Antibody Fv variants against a head-tail adaptor protein

The target is a head-tail adaptor protein, or possibly one domain of it. Its site consists mainly of strands and two loops, one carrying a phenylalanine and the other mixing nonpolar residues with a histidine and an aspartate.

Target sequence: MRDPRKNPVPGDVLTRFGTTREVTATKQNDRGTVTNVVYRHPAVDLPETEATIASWRGWAKQDAMVVREGTA

Starting Fv: VH: QVQLVQSGAEVKKPGSSVKVSCKASGYTITDYVIHWVRQAPGQGLEWIGVILPEEDNEAYNQKFKGRATITADKSTSTAYMELSSLRSEDTAVYYCARPANPLYYNEKSQGVWGQGTLVTVSS VL: QIQLTQSPSSLSASVGDRVTITCSASSSISYVYWYQQKPGKAPKAWIYKTSILESGVPSRFSGSGSGTDYTLTISSLQPEDFATYYCQQLKNMPATFGGGTKVEIK

Numbering is sequential along each chain and follows no antibody scheme. All structures and effects on binding are computed with a model, not measured. Each variant is made from and compared with the reference, the best design so far, which is initially the starting Fv.

Heavy-chain L103→S with light-chain K91→I is predicted to be very harmful. L103 rests on target T15 and T20, while K91 only grazes target P42, A43 and D45. The variant cannot be placed reliably on the target, so lost nonpolar packing is only a possible cause.

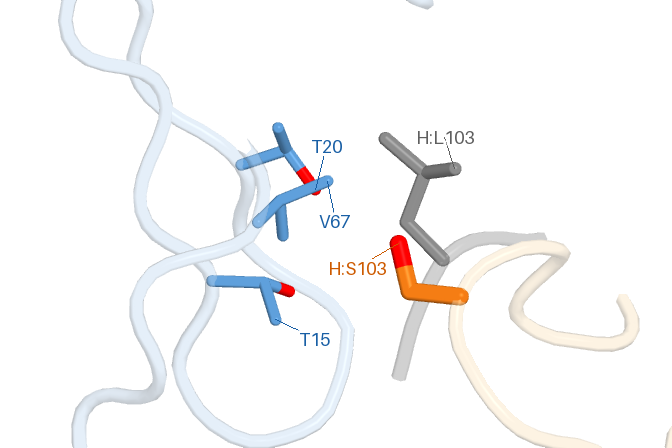
Heavy-chain L103→S near target T15, T20 and V67, with the old side chain gray, the new one orange and target residues blue. Dashes in these pictures mark polar contacts in a single prediction; the text goes by what most predictions agree on, which may be fewer bonds.

Heavy-chain L52→I and Y104→A come out far behind in the prediction. L52 lies against target T19 and L46, and Y104 covers target T15, F17 and M65. No dependable complex emerges. Removing the ring is the larger chemical change, but either edit could contribute.

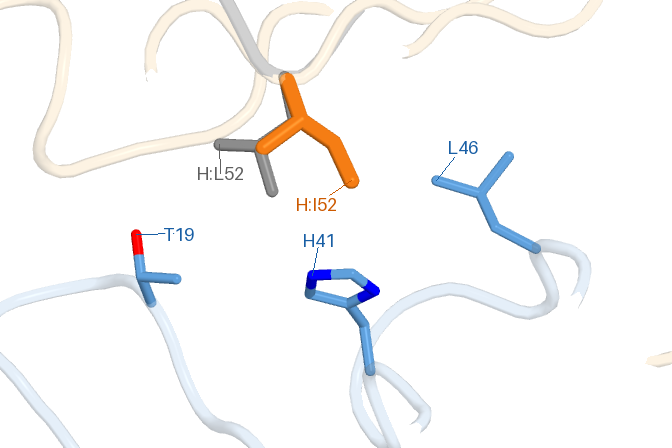
Heavy-chain L52→I near target T19, H41 and L46.

With heavy-chain Y32→L and Y104→L, the Fv is predicted to bind more weakly. Position 32 gives up target F17 and G18, and L104 keeps target T15 and F17 but misses M65. Other heavy-chain residues move onto F17, apparently without making up for leucine's shorter reach.

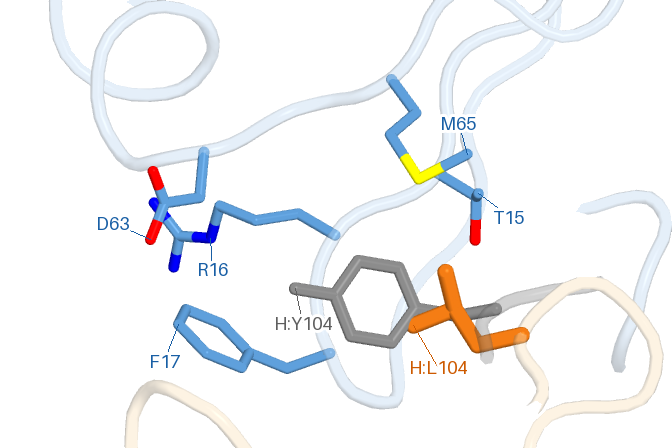
Heavy-chain Y104→L near target T15, F17 and M65.

Heavy-chain L103→Y with light-chain N92→H is predicted to bind much more tightly. The tyrosine, in CDR-H3, keeps target T15 and T20 and adds P42, A43 and V67, while H92 makes no lasting contact. A ring broad enough to span strands and loop is the likely explanation, although the edits are not separated. Both enter the reference.

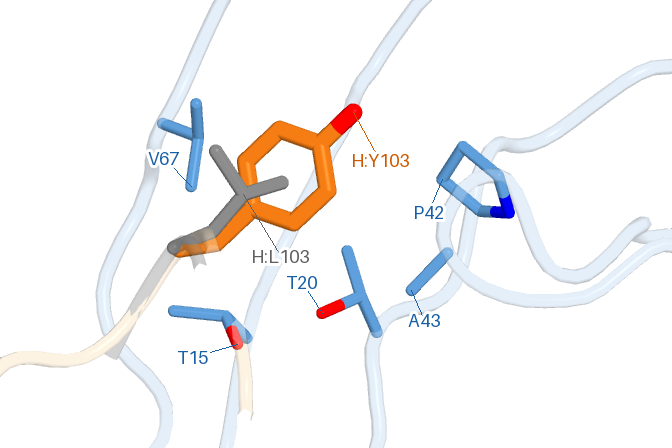
Heavy-chain L103→Y near target T15, T20, P42, A43 and V67.

The prediction puts heavy-chain N101→F with Y104→E far behind. N101 hydrogen-bonds to target T15, T20 and the F17 backbone; phenylalanine packs nearby but cannot form those bonds. E104 loses the tyrosine's hold on target T15, F17 and M65, a largely nonpolar patch that probably suits a carboxylate poorly.

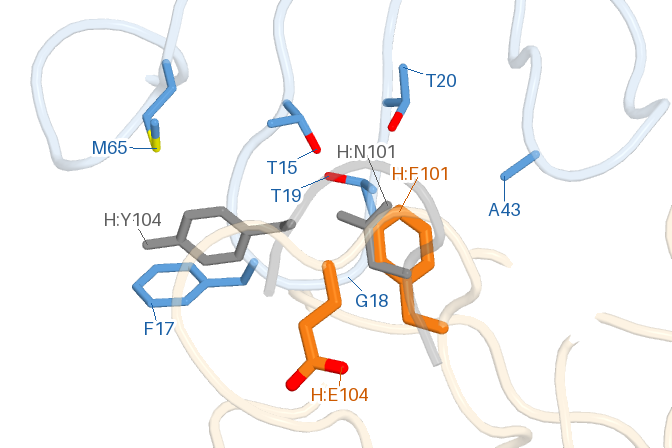
Heavy-chain N101→F and Y104→E near target T15, F17, T20 and M65.

Heavy-chain E58→K with light-chain L90→N is predicted to be helpful, and both are carried forward. Before and after, position 58 only brushes target L46 and P47, as position 90 does target A43, V44 and D45. A backbone hydrogen bond with D45 is lost at light-chain K91 and another gained at light-chain M93, but the contacts do not explain the gain.

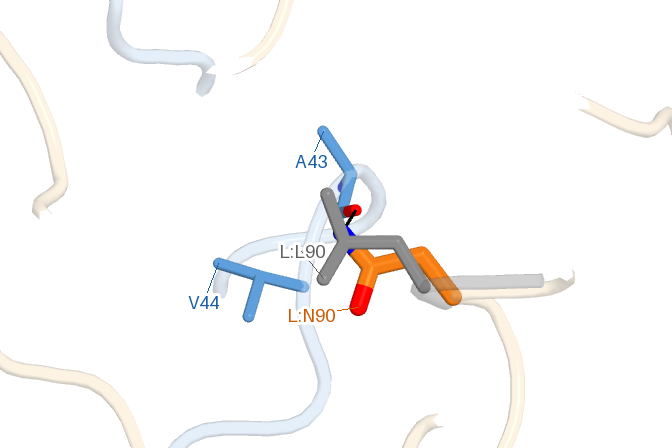
Light-chain L90→N near target A43 and V44.

A variant with heavy-chain E55→M and N106→L is predicted to bind much more weakly. E55, in CDR-H2, forms a salt bridge with target R21 and hydrogen bonds to target Y39, H41 and T49. Methionine retains only packing on T49. Position 106 has no stable contact either way, so loss of this polar network is the likelier cause.

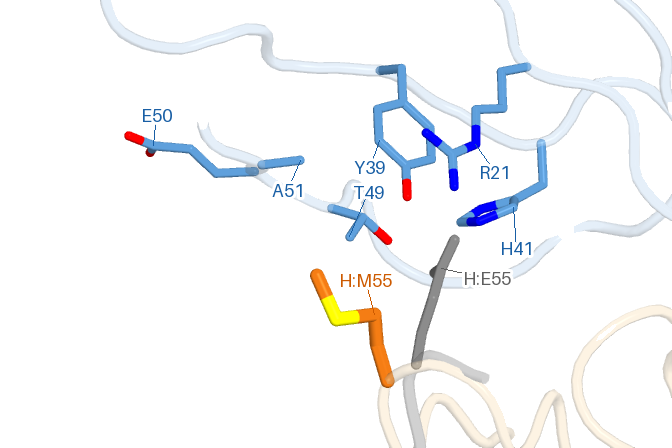
Heavy-chain E55→M near target R21, Y39, H41 and T49.

Heavy-chain D31→T and Y104→R are predicted to be harmless together, and the reference stays. T31 loses the salt bridge to target R16 but keeps the contacts with target F17 and G18, while heavy-chain E54 picks up R16. R104 leaves target T15 and F17, stays on M65 and pairs with target D63. These exchanges may roughly cancel.

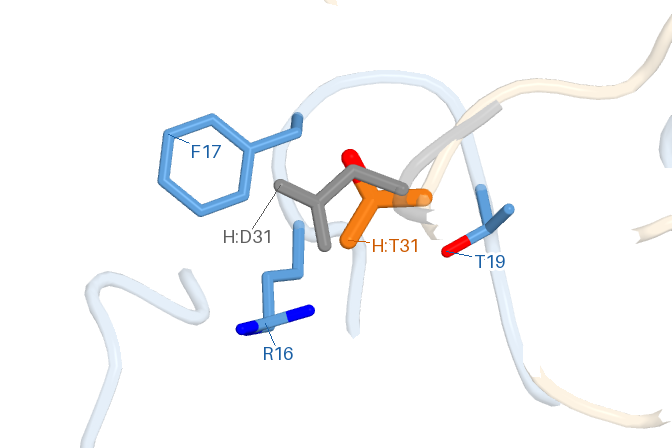
Heavy-chain D31→T near target R16, F17 and T19.

Heavy-chain Y32→H with V50→W comes out behind in the prediction. H32 keeps target G18 but loses F17, and W50 adds target D45 to the valine's contacts with V44 and L46. The tryptophan may be too bulky beside this loop, though the contacts leave the cause open.

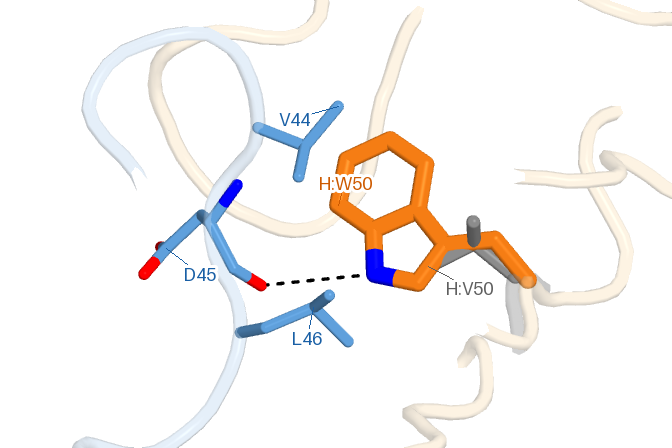
Heavy-chain V50→W near target V44, D45 and L46.

With heavy-chain Y32→S and light-chain M93→L, the Fv is predicted to bind more tightly and becomes the reference. L93, in CDR-L3, loses a backbone hydrogen bond to target D45 but extends its packing from target V44 and D45 to L46. S32 touches only target G18, and heavy-chain R98 takes up target F17. Leucine plausibly fits the loop's nonpolar side chains better, though the gain belongs to the pair.

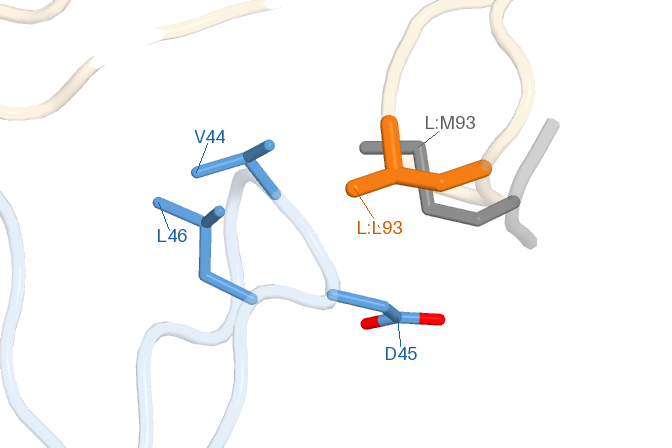
Light-chain M93→L near target V44, D45 and L46.

Heavy-chain E55→D and K108→G are predicted to be harmful. Aspartate keeps the hydrogen bonds to target Y39, H41 and T49 but loses the salt bridge to target R21, presumably because it is one carbon shorter. Glycine also removes the lysine's packing on target F17.

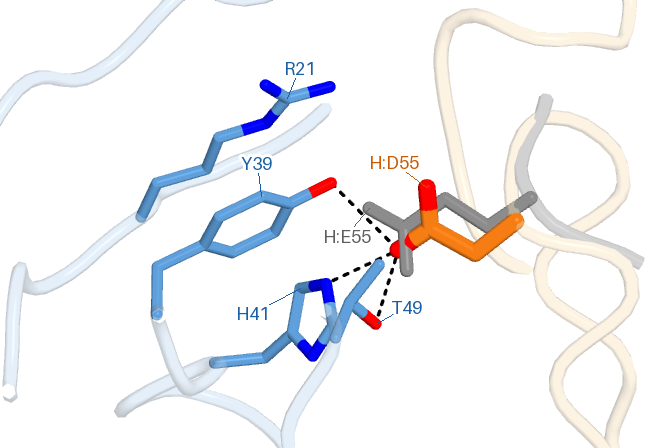
Heavy-chain E55→D near target R21, Y39, H41 and T49.

Light-chain Y31→S with K91→L falls behind in the prediction. In this reference, K91 forms a salt bridge with target D45 and a hydrogen bond to the target P42 backbone. Leucine loses both while packing on target A43 and V44, which suggests that the charged tip matters. S31 loses only a glancing contact with target P42 and A43.

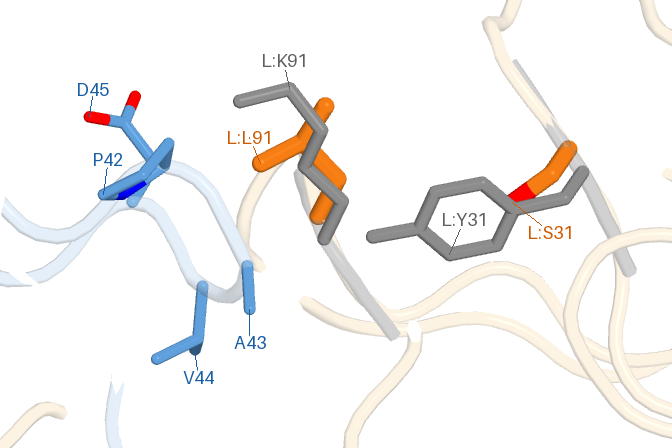
Light-chain K91→L and Y31→S near target P42, A43, V44 and D45.

The variant with light-chain H92→N and L93→V is predicted to bind more weakly. H92 hydrogen-bonds to target D45 in this reference, whereas asparagine hardly reaches it. V93 gains a backbone bond to D45 but leaves target V44 and L46, probably being too short to cover them.

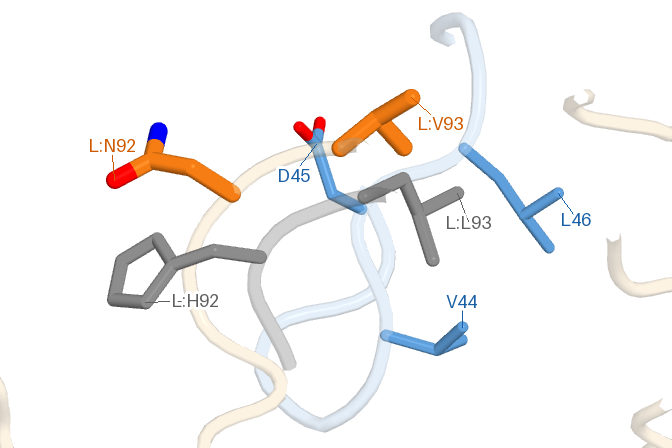
Light-chain L93→V and H92→N near target V44, D45 and L46.

Heavy-chain E55→K with R98→Y is predicted to be very harmful. In the reference, E55 pairs with target R21 and R98 lies on target F17. The variant's placement is too uncertain to read contacts from, but a lysine facing R21 would be expected to repel it.

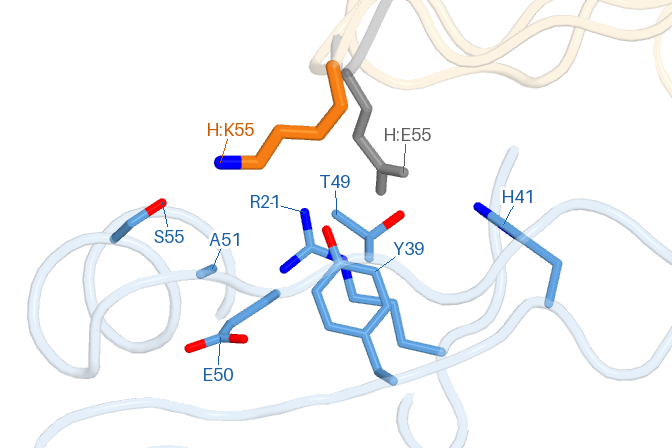
Heavy-chain E55→K near target R21, Y39, H41 and T49.

Heavy-chain S32→Y and N101→Y come out far behind in the prediction. Position 32 touches target G18 either way. Y101 also keeps G18 but loses the hydrogen bonds to target T15, T20 and F17. As with phenylalanine, a ring seems a poor substitute for the small amide.

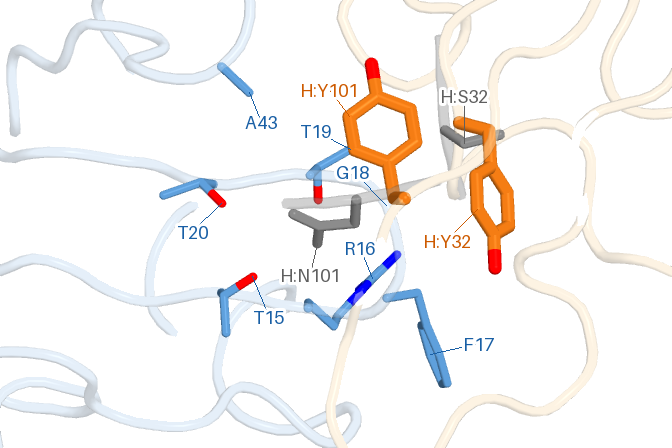
Heavy-chain N101→Y and S32→Y near target T15, F17, G18 and T20.

Heavy-chain S32→H with K108→W comes out about level in the prediction and is not carried forward. H32 adds target F17 to its contact with G18, and W108 lies on F17 as the lysine does. Heavy-chain R98 loses F17, so packing seems merely redistributed.

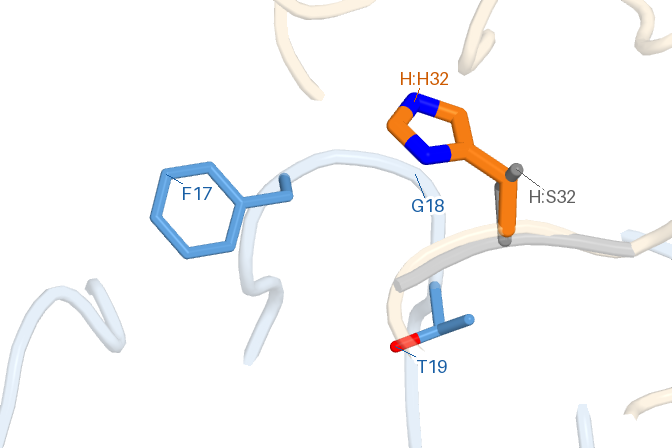
Heavy-chain S32→H near target F17, G18 and T19.

With heavy-chain Y103→L and light-chain L93→T, the Fv is predicted to bind much more weakly. L103 keeps only target T20, losing T15, P42, A43 and V67. T93 hydrogen-bonds to target D45 but leaves V44 and L46. The new polar bonds apparently cannot replace the lost packing.

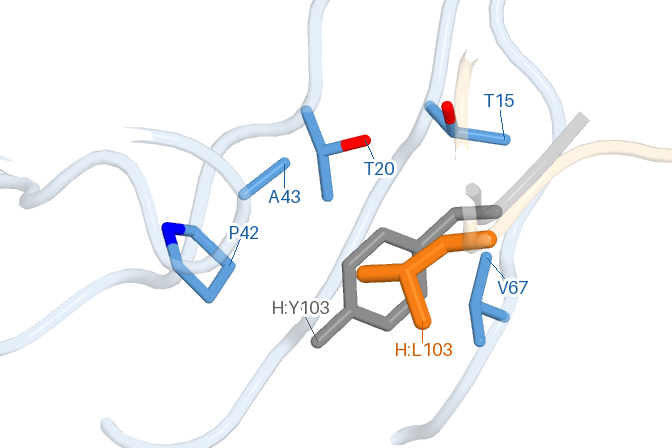
Heavy-chain Y103→L near target T15, T20, P42, A43 and V67.

The best design overall carries heavy-chain Y32→S, E58→K and L103→Y with light-chain L90→N, N92→H and M93→L. It is predicted to bind much more tightly than the starting Fv, and its interface is modelled with confidence.

Final Fv: VH: QVQLVQSGAEVKKPGSSVKVSCKASGYTITDSVIHWVRQAPGQGLEWIGVILPEEDNKAYNQKFKGRATITADKSTSTAYMELSSLRSEDTAVYYCARPANPYYYNEKSQGVWGQGTLVTVSS VL: QIQLTQSPSSLSASVGDRVTITCSASSSISYVYWYQQKPGKAPKAWIYKTSILESGVPSRFSGSGSGTDYTLTISSLQPEDFATYYCQQNKHLPATFGGGTKVEIK

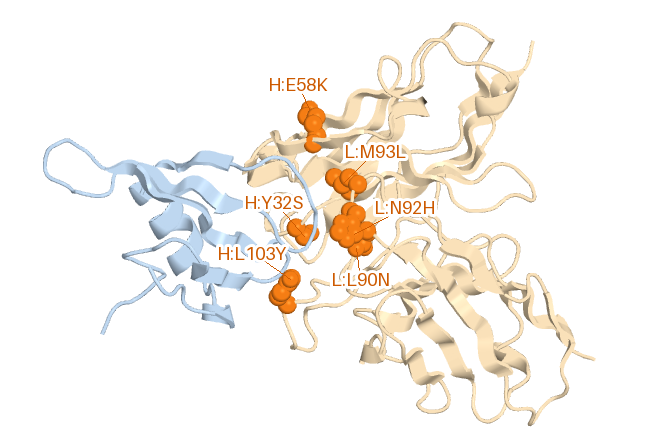
The whole final complex, with the target pale blue, the binder pale orange and side chains that differ from the start as orange spheres.

Because the edits come in pairs, the needs of single positions are inferences. In the heavy chain, the predictions favor a tyrosine at 103 spanning target T15, T20, P42, A43 and V67, and a small amide at 101 bonding to target T15, T20 and the F17 backbone. They also favor a glutamate at 55, long enough to reach target R21 as well as Y39, H41 and T49. Heavy-chain 104 does best with a side chain that reaches target M65, either tyrosine or, in the pairing tried, arginine. Heavy-chain 31, 32 and 108 accept some variety.

In the light chain, the predictions favor lysine at 91 and histidine at 92 facing target D45, with leucine at 93 covering target V44 and L46. They disfavor shorter side chains at light-chain 93 and nonpolar ones at light-chain 91. In the heavy chain, they argue against rings at 101, smaller residues at 103 or 104, and shortening, neutralizing or reversing the charge of the glutamate at 55.